Designing a nanobody against a BrnT family toxin

The surface our nanobody covers is a stretch of beta sheet with helices alongside it, where exposed aromatic side chains mingle with charged ones. It belongs to a BrnT family toxin from Sphaerochaeta.

Here is the target: MYTWDPEKSKKNKKKHGFSFEDIADVFDDPNLLDWADWEHSTLEETRYQCIGRHGIYLVIMIAYTDRNGVIRIISAREASPREKKAYYEYEEKRR

And here is the starting nanobody: QVQLQESGGGLVQAGGSLRLSCTTSGLPADLLTLSWFRQAPGEEREFVGAIGGLFGRTDYADSVKGRFTISRDNAKNTFYLQMNSLKTEDTAVYYCAAIRGYITYDEEDYDYWGQGTQVTVSS

This is the structural model for those sequences.
């Protein structure tokens, strides 16, 4: 189950070409690579990042939090070249 | 300051099972990606497996897939390595190592290390 700020989702679509609804299926990627984002976490809320596929061709980086088992999407963008390399290496080793 | 401590090593017969523990302090376990590495006498330290992220996703070296399972208990700040169907070639010192970031495979990428626990598998 996912939630987000609808205004942030609209801004994301304007800036990056997809809304949070468009890419929420990234969390269904069996090769999703995720980790805690210590730098952006607070004492009150841990922030996470993940990299995963949306369809065949897109590799998406999502920033999110967990609120009592509900994932709150904060931002989403196409992964950088370095992030894609990390994802592809991870995907390859999991074959 | 992050600290890791392994426990649970020992002597076990081939075909047997053993569970190692790695207790963390200094940071909550859910902020860490943890890997197990091992080093047999006269050999380089090698990756065994890892667990990380919100979802606790895992990855394993080919030599241990299907026999070893990594898990964690965030409430206890503890990670586990369940080793089943042990072979004499699994004899090694086992280390837990941790990083803030995604799963990676090279020992040089890991910032925090335990002191190791000996596992000896007899035939």
């Amino acid at each position: 189950m996912y939630t987000w700020d609808p205004e942030k989702s609209k801004k994301n679509k304007k800036k990056h070409g997809f809304s949070f609804e468009d890419i929420a299926d990234v969390f269904d990627d069996p090769n999703l690579l995720d980790w805690a984002d210590w730098e952006h976490s607070t004492l009150e809320e841990t922030r996470y990042q993940c990299i995963g596929r949306h369809g065949i061709y897109l590799v998406i980086m999502i920033a999110y939090t967990d609120r009592n088992g509900v994932i709150r999407i904060i931002s989403a963008r196409e992964a950088s070249p370095r992030e894609k390399k990390a994802y592809y290496e991870y995907e390859e080793k999991r074959r | 300051q992050v600290q890791l401590q392994e426990s649970g090593g020992g002597l076990v017969q081939a075909g047997g099972s053993l569970r190692l523990s790695c207790t963390t302090s200094g940071l909550p376990a859910d902020l860490l990606t943890l890997s197990w590495f091992r080093q047999a006498p006269g050999e380089e330290r090698e990756f065994v497996g890892a667990i990380g992220g919100l979802f606790g996703r895992t990855d394993y070296a080919d030599s241990v897939k299907g026999r070893f399972t990594i898990s964690r208990d965030n409430a206890k700040n503890t990670f586990y390595l369940q080793m089943n169907s042990l072979k004499t070639e699994d004899t090694a010192v086992y280390y837990c190592a941790a990083i803030r970031g995604y799963i990676t495979y090279d020992e040089e990428d890991y910032d925090y290390w335990g002191q190791g626990t000996q596992v000896t598998v007899s035939s």

Every structure and outcome we discuss is computed, with nothing measured at the bench. Residues are numbered sequentially along each chain, without an antibody scheme.

At the start, CDR2 lays L54 and F55 against the sheet around target D34, while CDR3 sets R100, Y102, I103 and Y105 against target W38, W35, Y90 and K93, respectively. Each mutant is made from, and compared with, the best design so far, which we call the reference.

1. We begin with L31T in CDR1 and G53F in CDR2, and predicted binding is far weaker. Originally, L31 only grazes target A36, W38 and T46, and G53 brushes target D34 and W35. A phenyl ring may not fit there, but the mutant has no reliable pose to inspect.

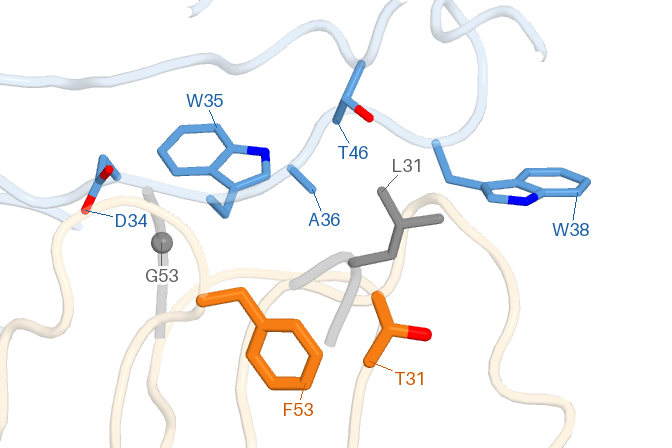
G53F and L31T, overlaid on the earlier pose near target D34, W35 and W38, with old side chains gray, new ones orange and target residues blue. In every panel, a dashed line is a polar contact in that particular model; a bond that most other predictions lack is treated as absent in the text.

2. L54Q, F55Y and R57G, all in CDR2, are expected to hurt. Q54 and Y55 both hydrogen-bond to target D66, but the ring at 55 leaves target F27 and L32, and glycine loses the arginine's hydrogen bonds to the backbone of target D29 and P30. The new polar contacts apparently cannot repay those losses.

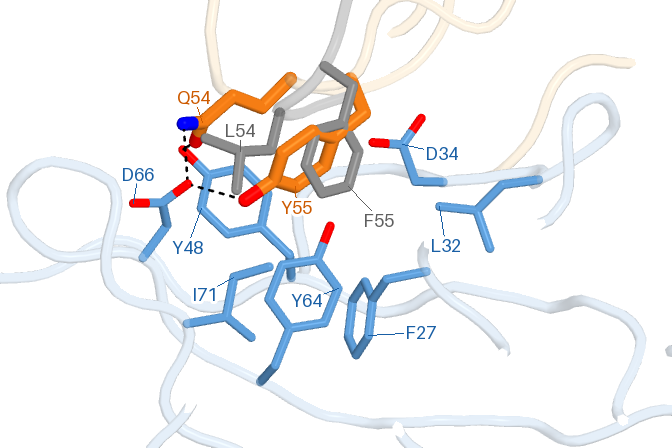
F55Y and L54Q with target F27, L32, Y48, Y64 and D66.

3. Combining G52H, G53S and L54Y in CDR2 with Y102I in CDR3 gives a mutant that ranks far worse. It cannot be placed with confidence. Three enlarged residues might crowd target D34, and isoleucine removes a ring that rests on target L33, W35 and A86, but we cannot separate these effects.

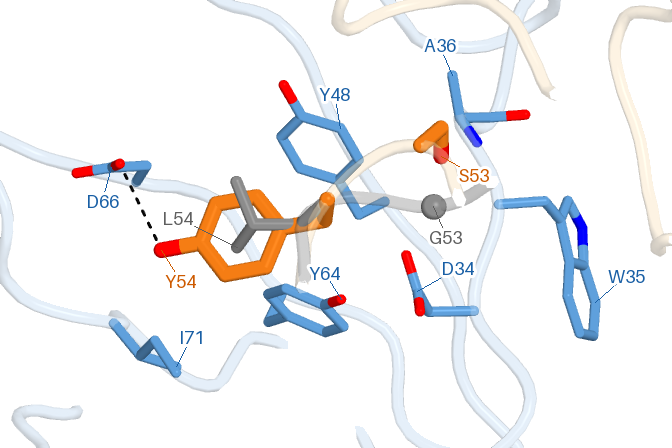
L54Y and G53S beside target D34, W35, Y48 and Y64.

4. Y102W, alone in CDR3, is predicted to strengthen binding. Tryptophan keeps the tyrosine's contacts with target L33, W35 and A86 and also reaches R82 and E83 on the target helix. The larger ring probably fills the space between strand and helix more completely. This mutant becomes the reference.

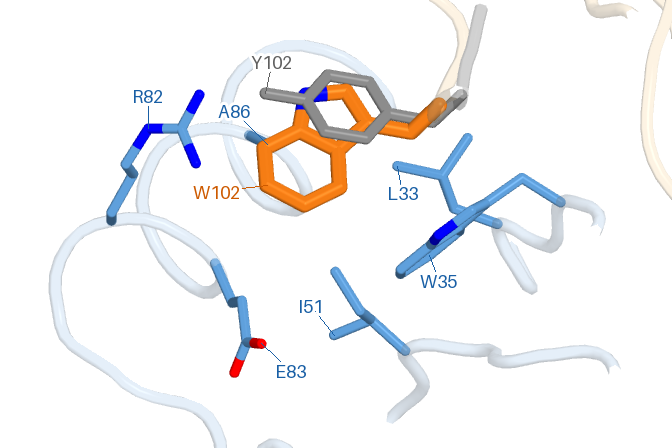
Y102W among target L33, W35, R82, E83 and A86.

5. With L54A in CDR2, predicted binding is weaker. Alanine retains the backbone hydrogen bond to target D34 and still meets target Y48 and Y64, but no longer reaches target D66. In this pose, leucine's extra bulk seems useful.

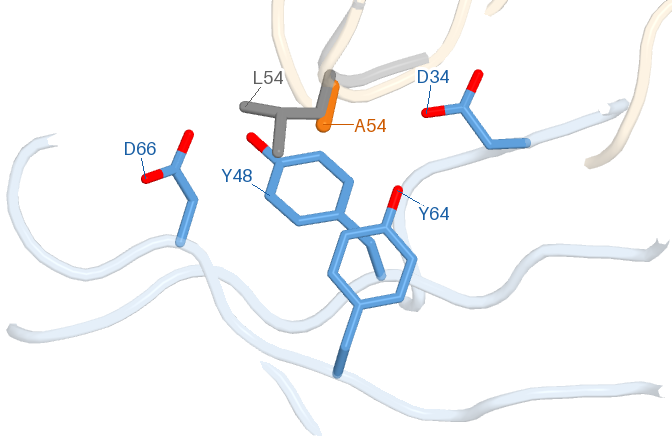
L54A with target D34, Y48, Y64 and D66.

6. I103L in CDR3 leaves predicted binding essentially unchanged. Both isomers lie against target Y90, and leucine also touches target L33. An added contact evidently need not bring a gain, and the reference keeps isoleucine.

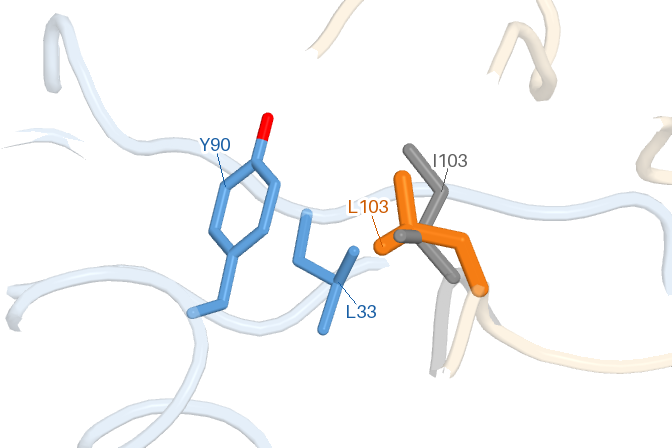
I103L beside target L33 and Y90.

7. L32Y in CDR1, D59H in CDR2, and W102Y and I103L in CDR3 are together expected to reduce affinity. Binder Y32 picks up target W38, and H59 adds target K93. However, position 102 gives up target R82 and E83, and binder R57 loses its hydrogen bond to the backbone of target D29. Given mutants 4 and 6, removing the tryptophan is a likely cause.

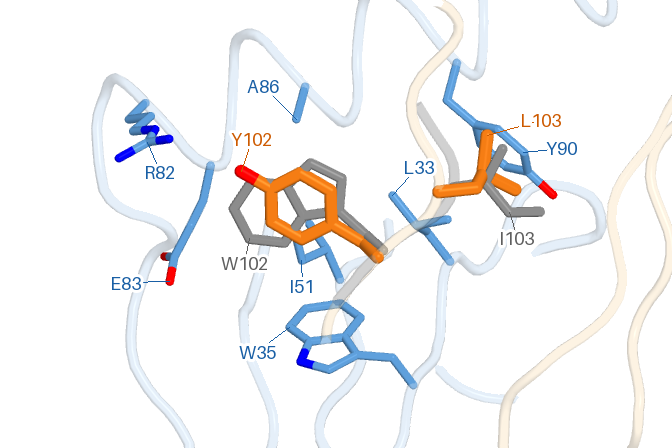
W102Y and I103L with target L33, W35, R82, E83 and Y90.

8. L31F and L32F in CDR1, with G52R in CDR2, are expected to enhance affinity. Where L31 rests on target W38, F31 also reaches target S41 and T46, while F32 makes only glancing contact. R52 forms a salt bridge with target D34 and a hydrogen bond to target Y90, interactions the glycine lacks. Binder R57 also pairs with that aspartate, which loses its hydrogen bonds to the backbone of binder L54 and F55. Aromatic packing and charge pairing may both contribute, and all three mutations carry forward.

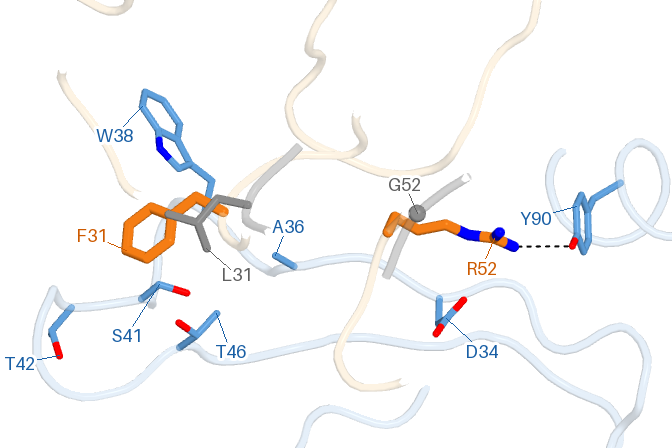
L31F and G52R with target D34, W38, S41, T46 and Y90.

9. Next come D30S in CDR1, R52N and L54A in CDR2, and I99R in CDR3, and this mutant ranks better. The pose shifts. N52 replaces the salt bridge with hydrogen bonds to both the backbone and side chain of target D34. A54 moves onto target A36, binder F55 leaves target Y64 and I71, and binder F31 gains target A36 and D37. The shift may explain why the alanine that hurts in mutant 5 is acceptable now. Meanwhile, S30 loses a hydrogen bond to target T46, and R99 sits near the like charge of target R82, so some mutations may be passengers. The whole set enters the reference.

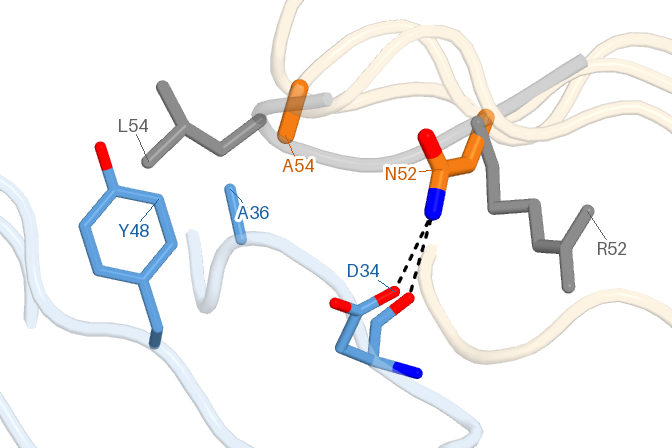
L54A and R52N near target D34, A36 and Y48, with the old binder overlaid on the new pose.

10. S30I and F31E in CDR1, plus R100M in CDR3, are predicted to weaken binding greatly. I30 finds target Y48, and M100 stays on target W38. But E31 keeps only W38 from the phenylalanine's broad patch of target, and binder N52 loses a hydrogen bond to target D34. A charged carboxylate is probably a poor substitute for that ring.

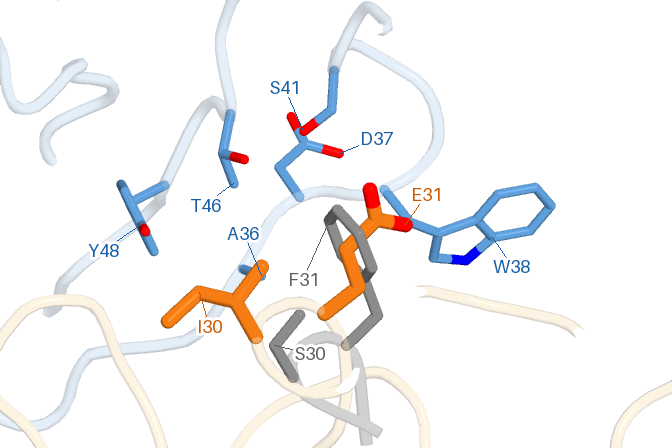
F31E and S30I with target A36, D37, W38, T46 and Y48.

11. With F31D in CDR1, A54L and F55E in CDR2, and G101L in CDR3, predicted binding is much weaker. No dependable pose emerges. Two packing rings become acids, and since F55 lies against target D34, repulsion is plausible. Leucine might also crowd target W35, which G101 just brushes.

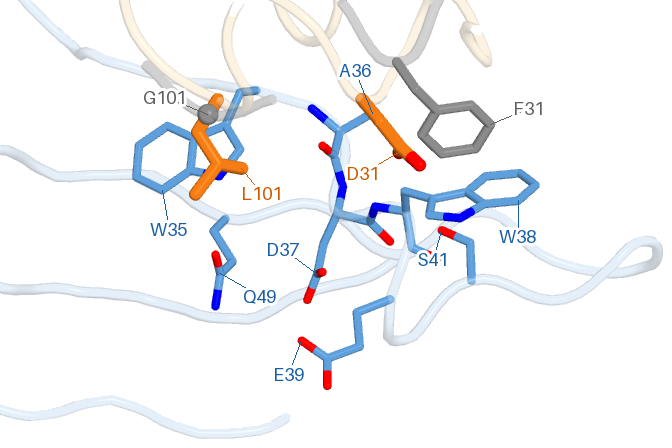
F31D and G101L, overlaid on the earlier pose near target W35, A36, D37 and W38.

12. The mutant carrying L27H in CDR1, F55I and D59E in CDR2, and Y105G in CDR3 ranks far worse. Its placement is uncertain, so we reason from the reference. There, L27 meets target W38, F55 covers target D34, W35 and Y48, and Y105 lies along target E89, Y90 and K93. Packing may therefore suffer in all three loops.

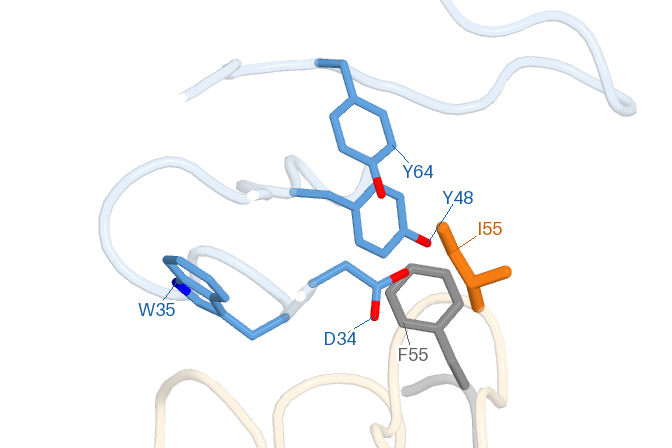
F55I with target D34, W35, Y48 and Y64.

13. F31P in CDR1 and R100K in CDR3 are expected to hurt badly. Both original residues lean on target W38. Lysine keeps the charge but lacks arginine's flat end, while proline removes the aromatic ring and constrains the backbone. Without a trustworthy pose, either remains a suspect.

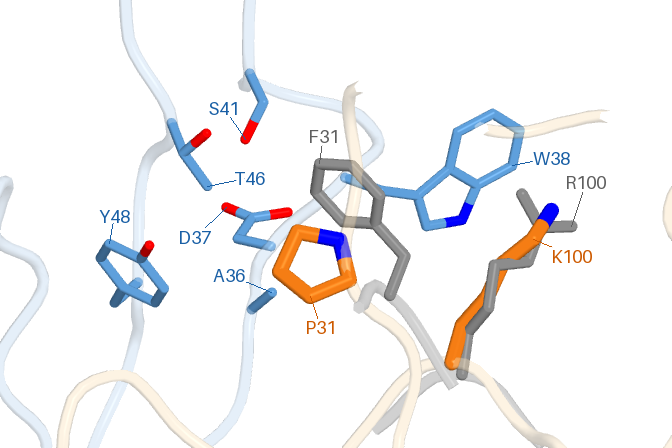
F31P and R100K around target A36, W38, S41 and T46.

14. F31L in CDR1, with F55Y and D59G in CDR2, is expected to reduce affinity sharply. L31 stays on target W38 and adds a backbone hydrogen bond to it, but loses target A36, D37, S41 and T46. Y55 hydrogen-bonds to target Y64 and D66 while leaving target W35, and G59 gives up only light contacts. As in mutant 2, new hydrogen bonds do not seem to offset lost packing.

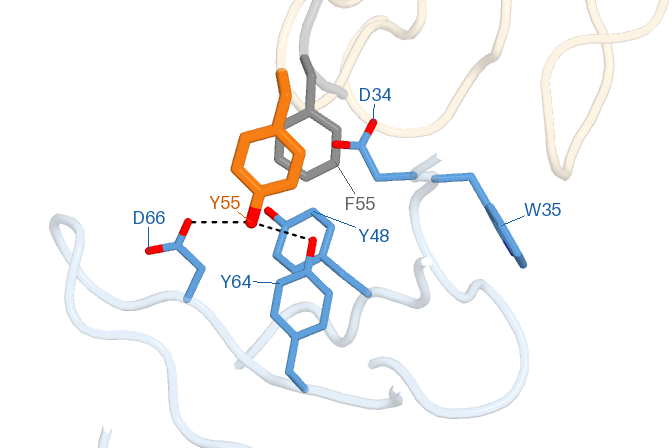
F55Y with target D34, W35, Y48, Y64 and D66.

15. A54Q and F55W in CDR2, joined by R99Q and G101N in CDR3, make predicted binding far weaker. We have no convincing pose. Removing the positive charge near target R82 looks favorable in principle, but three larger residues may overcrowd the target strand from D34 to A36.

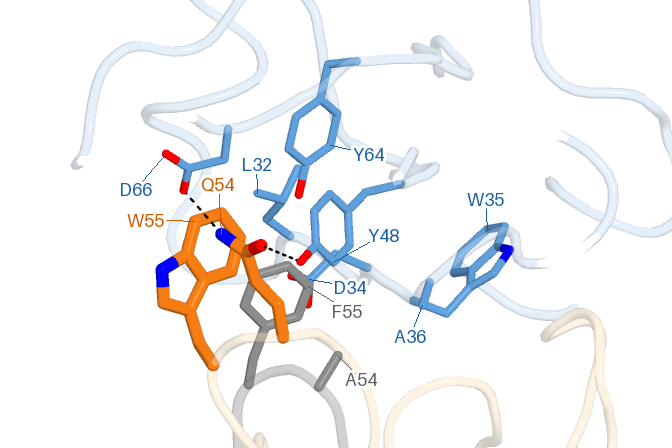
F55W and A54Q near target D34, W35, A36 and Y48.

16. F32L in CDR1 and T104S in CDR3 are expected to help. Neither position makes lasting contact with the target, before or after. Elsewhere, binder D109 gains a salt bridge with target R82, perhaps through a loop adjustment, though the contacts do not show how. Both mutations are kept.

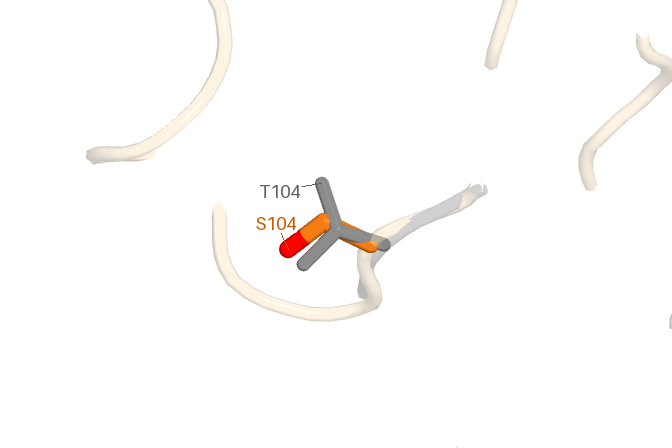
T104S, with no target residue close enough to be drawn.

Mutant 16 is our best design overall, ranking far better than the start, with a confidently predicted interface. It carries D30S, L31F, G52N, L54A, I99R, Y102W and T104S, and position 32 is leucine again.

Its sequence is: QVQLQESGGGLVQAGGSLRLSCTTSGLPASFLTLSWFRQAPGEEREFVGAINGAFGRTDYADSVKGRFTISRDNAKNTFYLQMNSLKTEDTAVYYCAARRGWISYDEEDYDYWGQGTQVTVSS

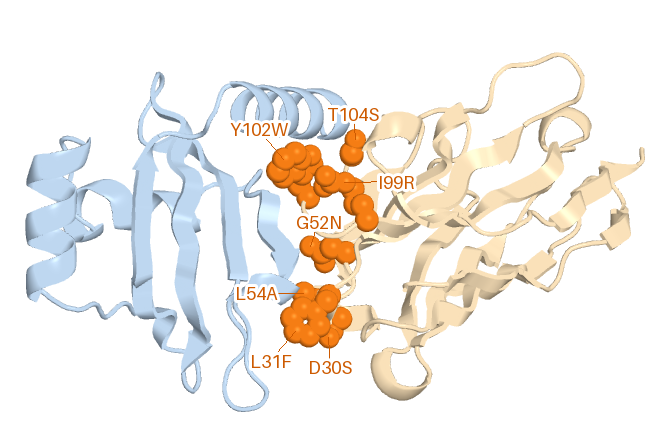
The whole final complex, with the target pale blue, the binder pale orange and side chains that differ from the start as orange spheres.

So what does this target want? The predictions favor aromatic packing from all three loops. The clearest case is tryptophan at binder position 102, spanning target L33 and W35 and the neighboring helix, because a single mutation isolates its benefit. They also favor phenylalanine at 31, around target W38, phenylalanine at 55, against target D34, W35 and Y48, and tyrosine at 105, along target Y90, although that evidence comes from combined mutations.

Around these rings, the favored design gives target D34 polar partners in binder N52 and R57, and pairs binder D109 with target R82. The suitable size at binder position 54 appears to depend on the pose.

The predictions discourage acids or smaller residues at binder positions 31 and 55, and trading ring packing for extra hydrogen bonds. They also suggest keeping binder G53 and G101 small, since every mutant that enlarges either ranks far worse, though neither is ever changed alone.